A nanobody against a Pseudoclavibacter DUF222 protein

An arginine on a loop of the target, a DUF222 domain-containing protein from Pseudoclavibacter, meets several residues of the starting nanobody's third binding loop, CDR3. Nearby helices and strands complete the site. Nothing here is measured in a lab: every structure and outcome comes from a prediction model.

Target, possibly a single domain: MVHELVARRRVLDAALVEIAGELLRREGETPRSETVARKAGFRNLPAMFEQVLGVKPVEANTLVKVAEATRERMSVTGEPIPPAYAEVSRAVASGVMSVAQAAAITKGLEQTRNRVDVEDVARAEAELVASAC

Starting binder, the current lead: QVQLVESGGGLVQPGGSLRLSCVDSRSIFYTSTRNWYRQAPGKERELVAALFGDSKLKYADSVKGRFTISRDNAKNTVYLQMRDLKPEDTAVYYCNLESKLEDDDDPWGQGTQVTVSS

This is the structural model for those sequences.
């Protein structure tokens, strides 16, 4: 019973992260005054999610930060770039990781990212994802 | 918390080159716009170059073809490569993050002086 509810919650969380990621992509390509959130009457995307989902500001911010960390990206030449945290992205999308777990991992990695090389960050991500799941 | 830090300014002759760096260790968010502004003595601060989101670039007409904005995501660093510098480019250069996710307070660095002297 509880396991089935958690699995359903994880599917809904993955869908929310995906929607938030797409909105972030669209907003990144527009001036601040013309964003989706601003046109809908909200100061920014977290404020919109706070209202629409009926959650506290910290929860809305957490969703948006995880979505930014896990969304597909694009190079200046129009070629796709993998997410900043591809292992976290796969774990959330497959329903094996919660938004809260993803947030804890990405926040920790962000705090060390400037002090280590790319391969070390990728290895740490993979280990943290494996440990959390 | 951690703030924007510009570096790479200096004195250079006309026609010379400099590369400015701006370190922001707070985030790798591509949704924000990364801007370079400049302000000459007695003048208004003006936009020089911008990187919108993942991939969209904008340059002031006065610097097109001479300046290139770029980004190293692993180091959370934005660069402004300046070539064919002219006396008119003399200014303090500021890096700025325009966030679409936070309050409207855009963080500014302290700036780096670029002087092009003939």
């Amino acid at each position: 019973m509880v396991h089935e509810l958690v699995a359903r919650r994880r599917v809904l969380d993955a869908a929310l992260v995906e929607i938030a990621g797409e909105l972030l992509r669209r907003e990144g390509e527009t001036p601040r005054s013309e964003t989706v959130a601003r046109k809908a009457g909200f100061r920014n995307l977290p404020a919109m999610f706070e209202q629409v989902l009926g959650v506290k500001p910290v929860e809305a911010n957490t969703l948006v930060k995880v979505a930014e960390a896990t969304r597909e990206r694009m190079s200046v030449t129009g070629e796709p770039i993998p997410p900043a945290y591809a292992e976290v992205s796969r774990a959330v999308a497959s329903g094996v990781m919660s938004v809260a777990q993803a947030a804890a991992i990405t926040k920790g990695l962000e705090q060390t990212r400037n002090r280590v090389d790319v391969e070390d960050v990728a290895r740490a991500e993979a280990e943290l994802v494996a440990s959390a799941c | 918390q951690v703030q924007l830090v510009e570096s790479g300014g200096g004195l250079v002759q006309p026609g010379g080159s400099l590369r400015l760096s701006c370190v922001d260790s707070r985030s790798i968010f591509y949704t924000s716009t990364r801007n370079w502004y400049r302000q000459a003595p007695g003048k208004e601060r003006e936009l020089v170059a911008a990187l919108f989101g993942d991939s969209k670039l904008k340059y002031a007409d006065s610097v097109k073809g001479r300046f290139t904005i770029s980004r190293d995501n692993a180091k959370n660093t934005v660069y402004l490569q300046m070539r064919d510098l002219k006396p008119e480019d003399t200014a303090v250069y500021y890096c700025n993050l325009e966030s679409k996710l936070e309050d409207d307070d855009d963080p500014w660095g302290q700036g780096t002086q670029v002087t092009v002297s003939s």

Numbering runs sequentially along each chain, without an antibody scheme. Mutated residues always belong to the binder, and their partners to the target.

The first mutant combines Leu101→Ile and Asp106→Glu in CDR3. Leu101 rests against target Leu24 and Val64, its backbone hydrogen-bonding to Asn44, while Asp106 forms a salt bridge with that loop arginine, Arg32. Once both are introduced, predicted binding is essentially unaltered, and the current lead stays. Ile101 keeps leucine's contacts, but Glu106 finds no steady partner, suggesting that this bridge is dispensable.

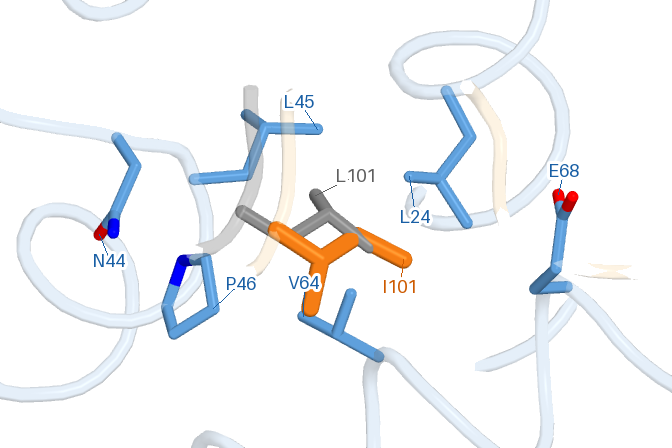
Leu101→Ile near target Leu24, Asn44 and Val64, with the old side chain gray, the new one orange and target residues blue. Throughout, dashed lines are the polar contacts of just the one model drawn; a bond that most other predictions lack is treated as absent in the text.

Next come Thr31→Leu in CDR1 and Ser55→Gly in CDR2. Thr31 touches target Leu24 and Glu27 and hydrogen-bonds to Glu68; Ser55 touches Val76. I'd call the pair a heavy loser for predicted binding. The model cannot place this mutant reliably, so its contacts are unknown. Losing threonine's hydroxyl may matter, as may glycine's flexibility.

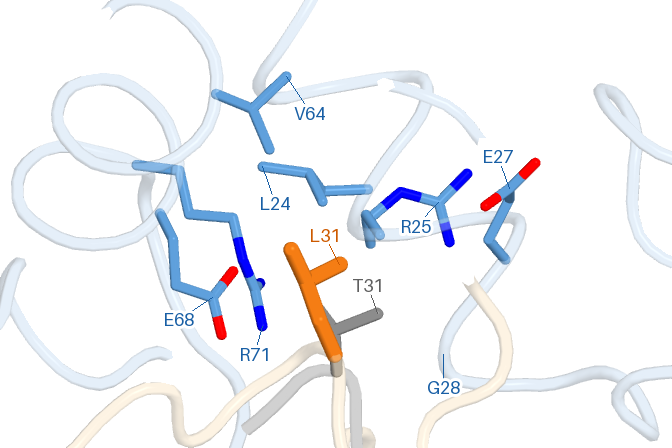
Thr31→Leu, overlaid on the earlier pose, near target Leu24, Glu27 and Glu68.

Asp54→Glu lengthens a CDR2 residue that pairs with target Arg71, touches Arg73 and hydrogen-bonds to the Met74 backbone. In the model, it appears to compromise binding, leaving the pose uncertain. Charge is preserved, so the extra methylene probably misplaces the carboxylate.

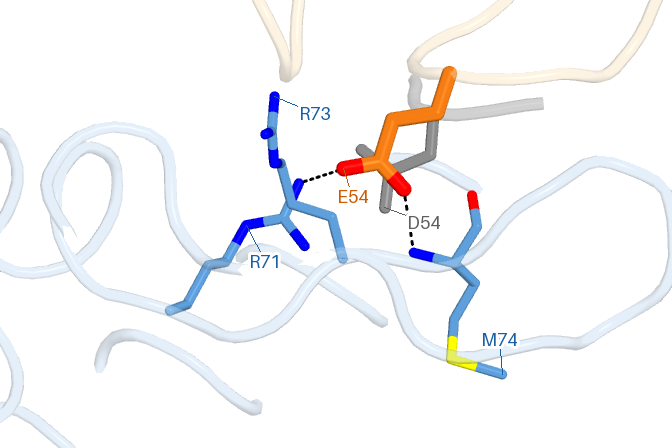
Asp54→Glu beside target Arg71, Arg73 and Met74.

Lys100→Arg accompanies Leu101→Tyr. Lys100 hydrogen-bonds to the backbone of target Glu27, Gly28 and Thr30 and touches Arg32 and Thr35; Leu101 covers Leu24 and Val64. The target is predicted to bind this mutant less readily than the current lead. No dependable pose emerges, but either bulkier side chain could be crowding its niche.

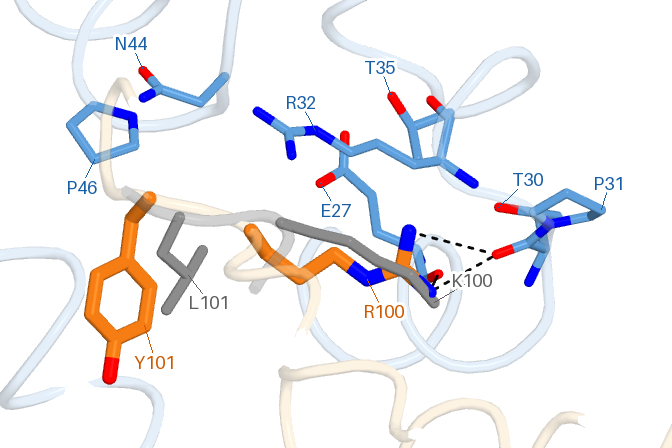
Lys100→Arg and Leu101→Tyr near target Glu27, Thr30, Arg32 and Asn44.

Gly53→Asp and Asp106→His alter, respectively, a CDR2 residue bonded backbone to backbone with target Gly28 and a partner of Arg32. With both in place, the modelled interaction weakens sharply and the placement becomes unreliable. Because the Asp106 bridge seemed expendable earlier, I suspect position 53 lacks room for a side chain, though histidine could contribute.

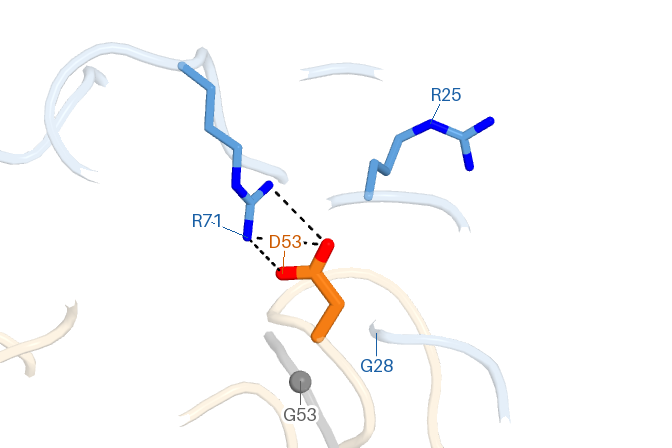
Gly53→Asp near target Arg25, Gly28 and Arg71.

Ile28→Leu joins a repeat of Asp54→Glu. Ile28, in CDR1, lies against target Ala84, Glu110 and Arg113, while Asp54 engages Arg71. I'd count this a loser for predicted binding, with no trustworthy pose. Glu54 alone is already unfavorable, so we learn little about Leu28.

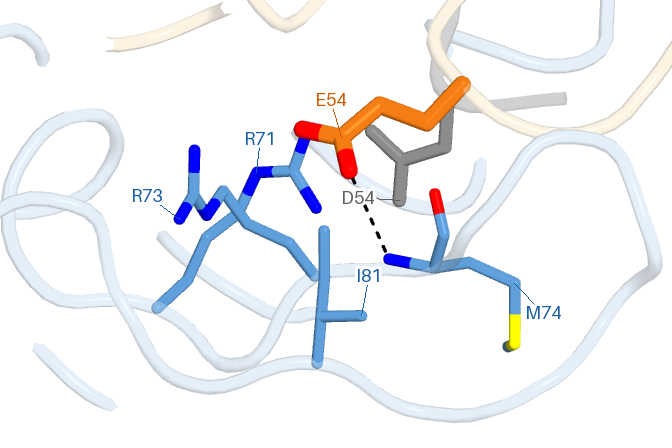
Asp54→Glu amid target Arg71, Arg73, Met74 and Ile81.

Lys100→Gly and Asp104→Asn, both in CDR3, replace the lysine that reaches the target backbone and an aspartate that only grazes Arg32. The computation suggests they severely compromise binding. The pose is unresolved, but deleting lysine's hydrogen-bonding amine is the likelier cause.

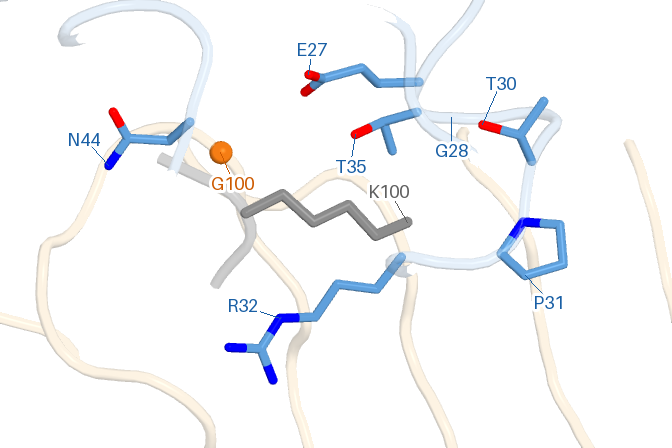
Lys100→Gly near target Glu27, Gly28, Thr30 and Arg32.

Gly53→Pro and Ser55→Arg change the CDR2 residues touching target Gly28 and Val76, respectively. This mutant is expected to associate far less readily than the current lead, and cannot be positioned with certainty. Proline restricts the backbone and lacks an amide hydrogen, while arginine adds positive charge near target arginines; either could be responsible.

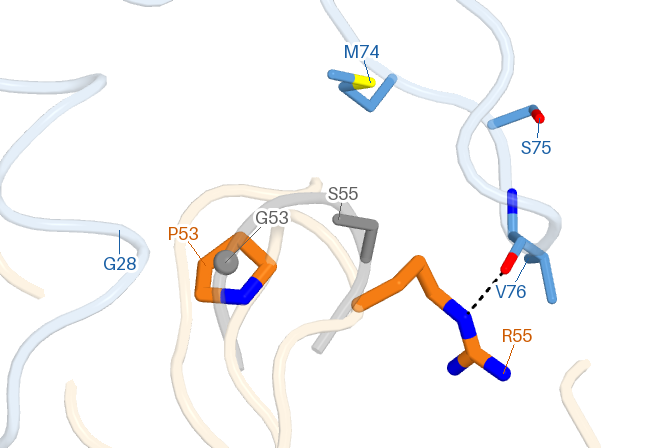
Gly53→Pro and Ser55→Arg near target Gly28, Met74 and Val76.

Lys100→Gly returns with Asp103→Ser, changing both the backbone-binding lysine and a salt-bridge partner of target Arg43. Once they are introduced, predicted binding falls steeply, without a credible pose. Both Gly100 mutants fare alike, which implicates the missing lysine without isolating it.

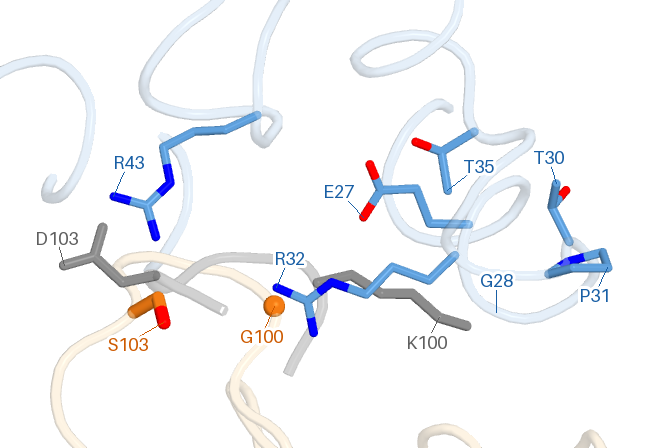
Lys100→Gly and Asp103→Ser near target Glu27, Thr30, Arg32 and Arg43.

Phe52→Tyr in CDR2 is paired with Ser99→Asn in CDR3. Phe52 only brushes target Gly28, and Ser99 hydrogen-bonds through its backbone to Arg32. I'd call this a winner for predicted binding, and it becomes the current lead. Tyr52 lies along target Glu29, Thr30 and Pro31, while Asn99 retains the backbone bond. Binder Tyr30 gains contact with Glu68 and Ala84, and Thr31 bonds to Arg71, although Asp54 loses its Arg71 and Met74 bonds. Broader coverage of the target loop may help, but neither mutation is tested alone.

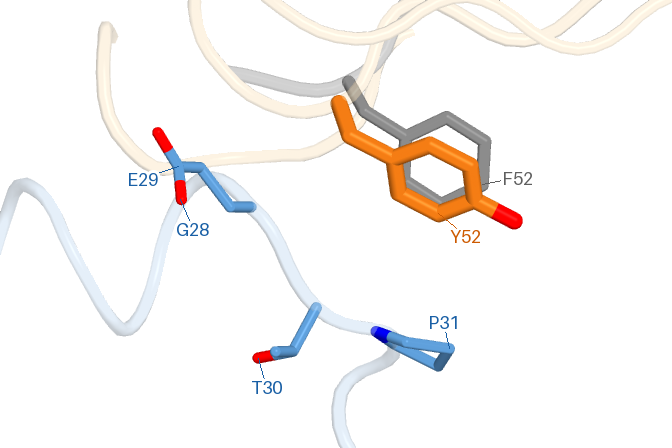
Phe52→Tyr beside target Gly28, Glu29, Thr30 and Pro31.

Phe29→Ser in CDR1 comes with Tyr52→Leu. Phe29 now only skims target Glu68, while Tyr52 covers Glu29 through Pro31. In the model, the pair appears to boost binding, making this the current lead. Ser29 still just skims Glu68, and Leu52 keeps Thr30 and Pro31. The contacts do not explain the gain, though neither position evidently needs a ring in this design.

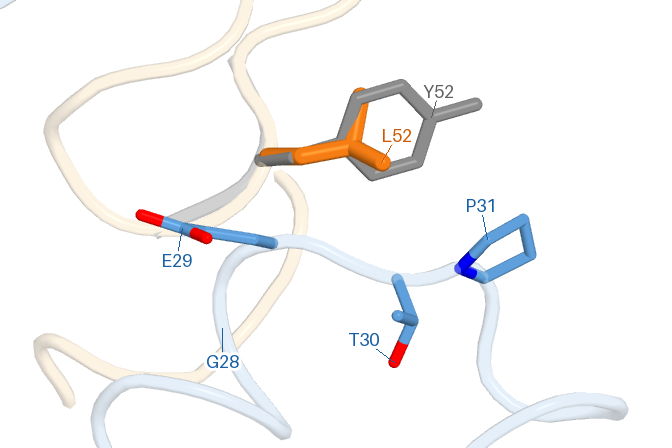
Tyr52→Leu beside target Glu29, Thr30 and Pro31.

Ser29→Phe and Asp54→Tyr replace a serine at the edge of target Glu68 and an aspartate now paired with Arg73. The target is predicted to accept this mutant far less readily, and its pose is doubtful. Earlier leads accommodate Phe29, so trading the carboxylate for a bulky ring is the stronger suspect.

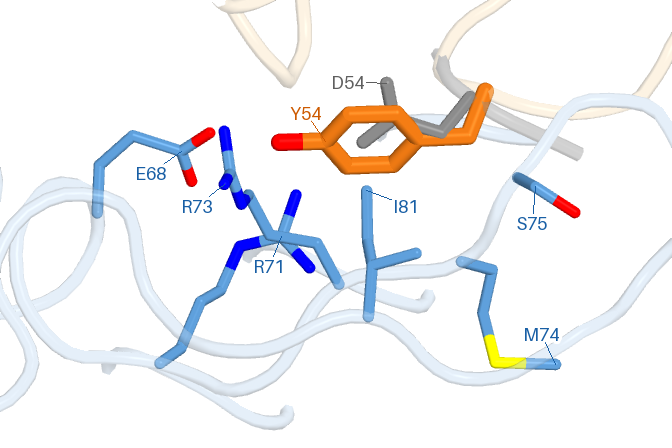
Asp54→Tyr near target Arg71, Arg73 and Met74.

Tyr30→Trp is combined with Gly53→Val. Tyr30, in CDR1, bonds through its backbone to target Glu68 and leans on Arg73 and Ala84; Gly53 meets Gly28. With these mutations, the computed interaction weakens greatly, and no reliable placement remains. Both add bulk, and valine may block the close backbone approach that glycine allows.

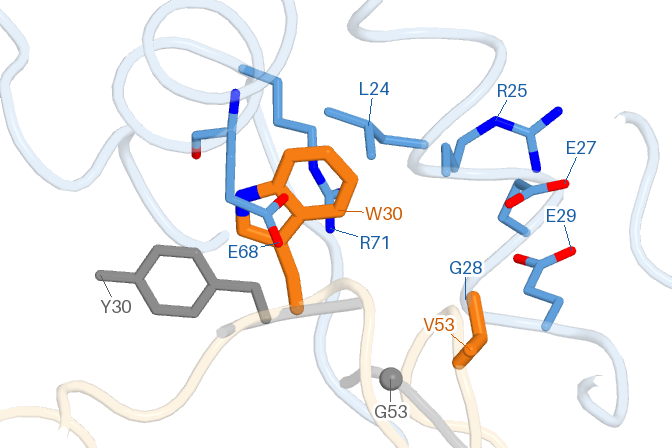
Tyr30→Trp and Gly53→Val, overlaid on the earlier pose, near target Gly28, Glu68 and Arg71.

Leu57→Ala trims a CDR2 side chain touching target Val76. I'd call it a winner for predicted binding, and it becomes the current lead. Ala57 has no lasting target contact, but Asp54 trades its Arg73 bridge for Arg71 and regains the Met74 bond. Binder Ile28 gains a backbone bond to Glu110, while Lys100 loses its bond to Gly28. Removing bulk may let CDR2 settle more favorably.

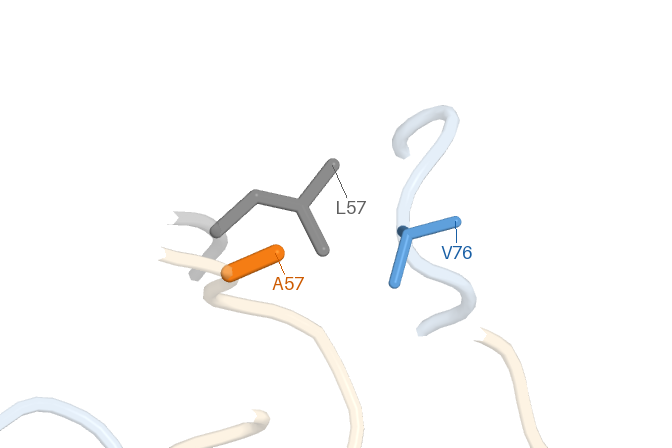
Leu57→Ala near target Val76.

Asp54→Val and Ser55→Asp change the partner of target Arg71 and its neighbor, which now touches Met74. The model indicates that they badly compromise binding, leaving the pose unsettled. An acid one position along apparently cannot substitute for Asp54, although Asp55 may itself be harmful.

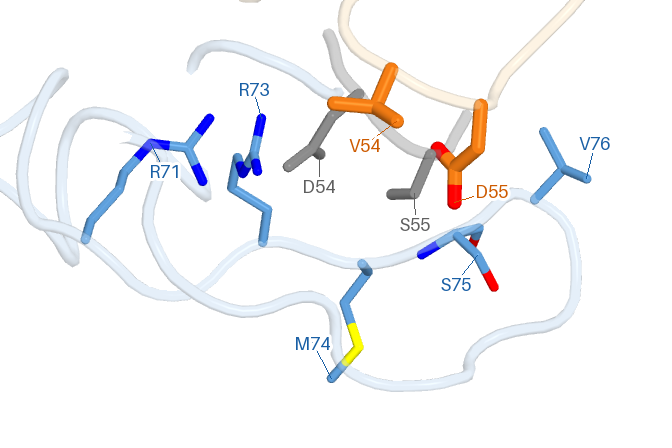
Asp54→Val and Ser55→Asp near target Arg71, Arg73 and Met74.

The best design carries Phe29→Ser, Phe52→Leu, Leu57→Ala and Ser99→Asn. It has a confidently modelled interface and is predicted to bind far better than the start.

Final binder: QVQLVESGGGLVQPGGSLRLSCVDSRSISYTSTRNWYRQAPGKERELVAALLGDSKAKYADSVKGRFTISRDNAKNTVYLQMRDLKPEDTAVYYCNLENKLEDDDDPWGQGTQVTVSS

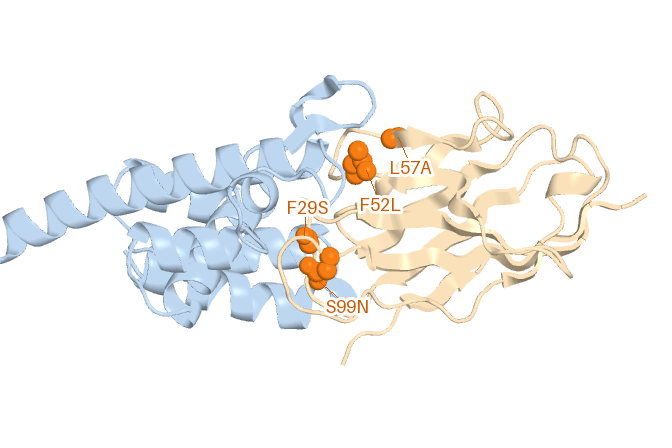
The final complex, with the target pale blue, the binder pale orange and side chains differing from the start as orange spheres.

Against this target, the predictions favor precisely placed polar groups. They keep binder Asp54 facing target Arg71 and the Met74 backbone, Lys100 reaching the Glu27 and Thr30 backbone, and Gly53 close against Gly28. In CDR1, they retain Tyr30 and Thr31, bonded to target Glu68 and Arg71. Binder position 101 takes leucine or isoleucine over target Leu24 and Val64, and position 57 does better with alanine than leucine. Ser29, Leu52 and Asn99 are favored only as parts of paired changes.

The predictions discourage replacing Asp54, even with glutamate. They also argue against adding a side chain at 53, replacing Lys100, or putting bulkier residues at 30, 31 or 101, though those warnings rest on double mutants.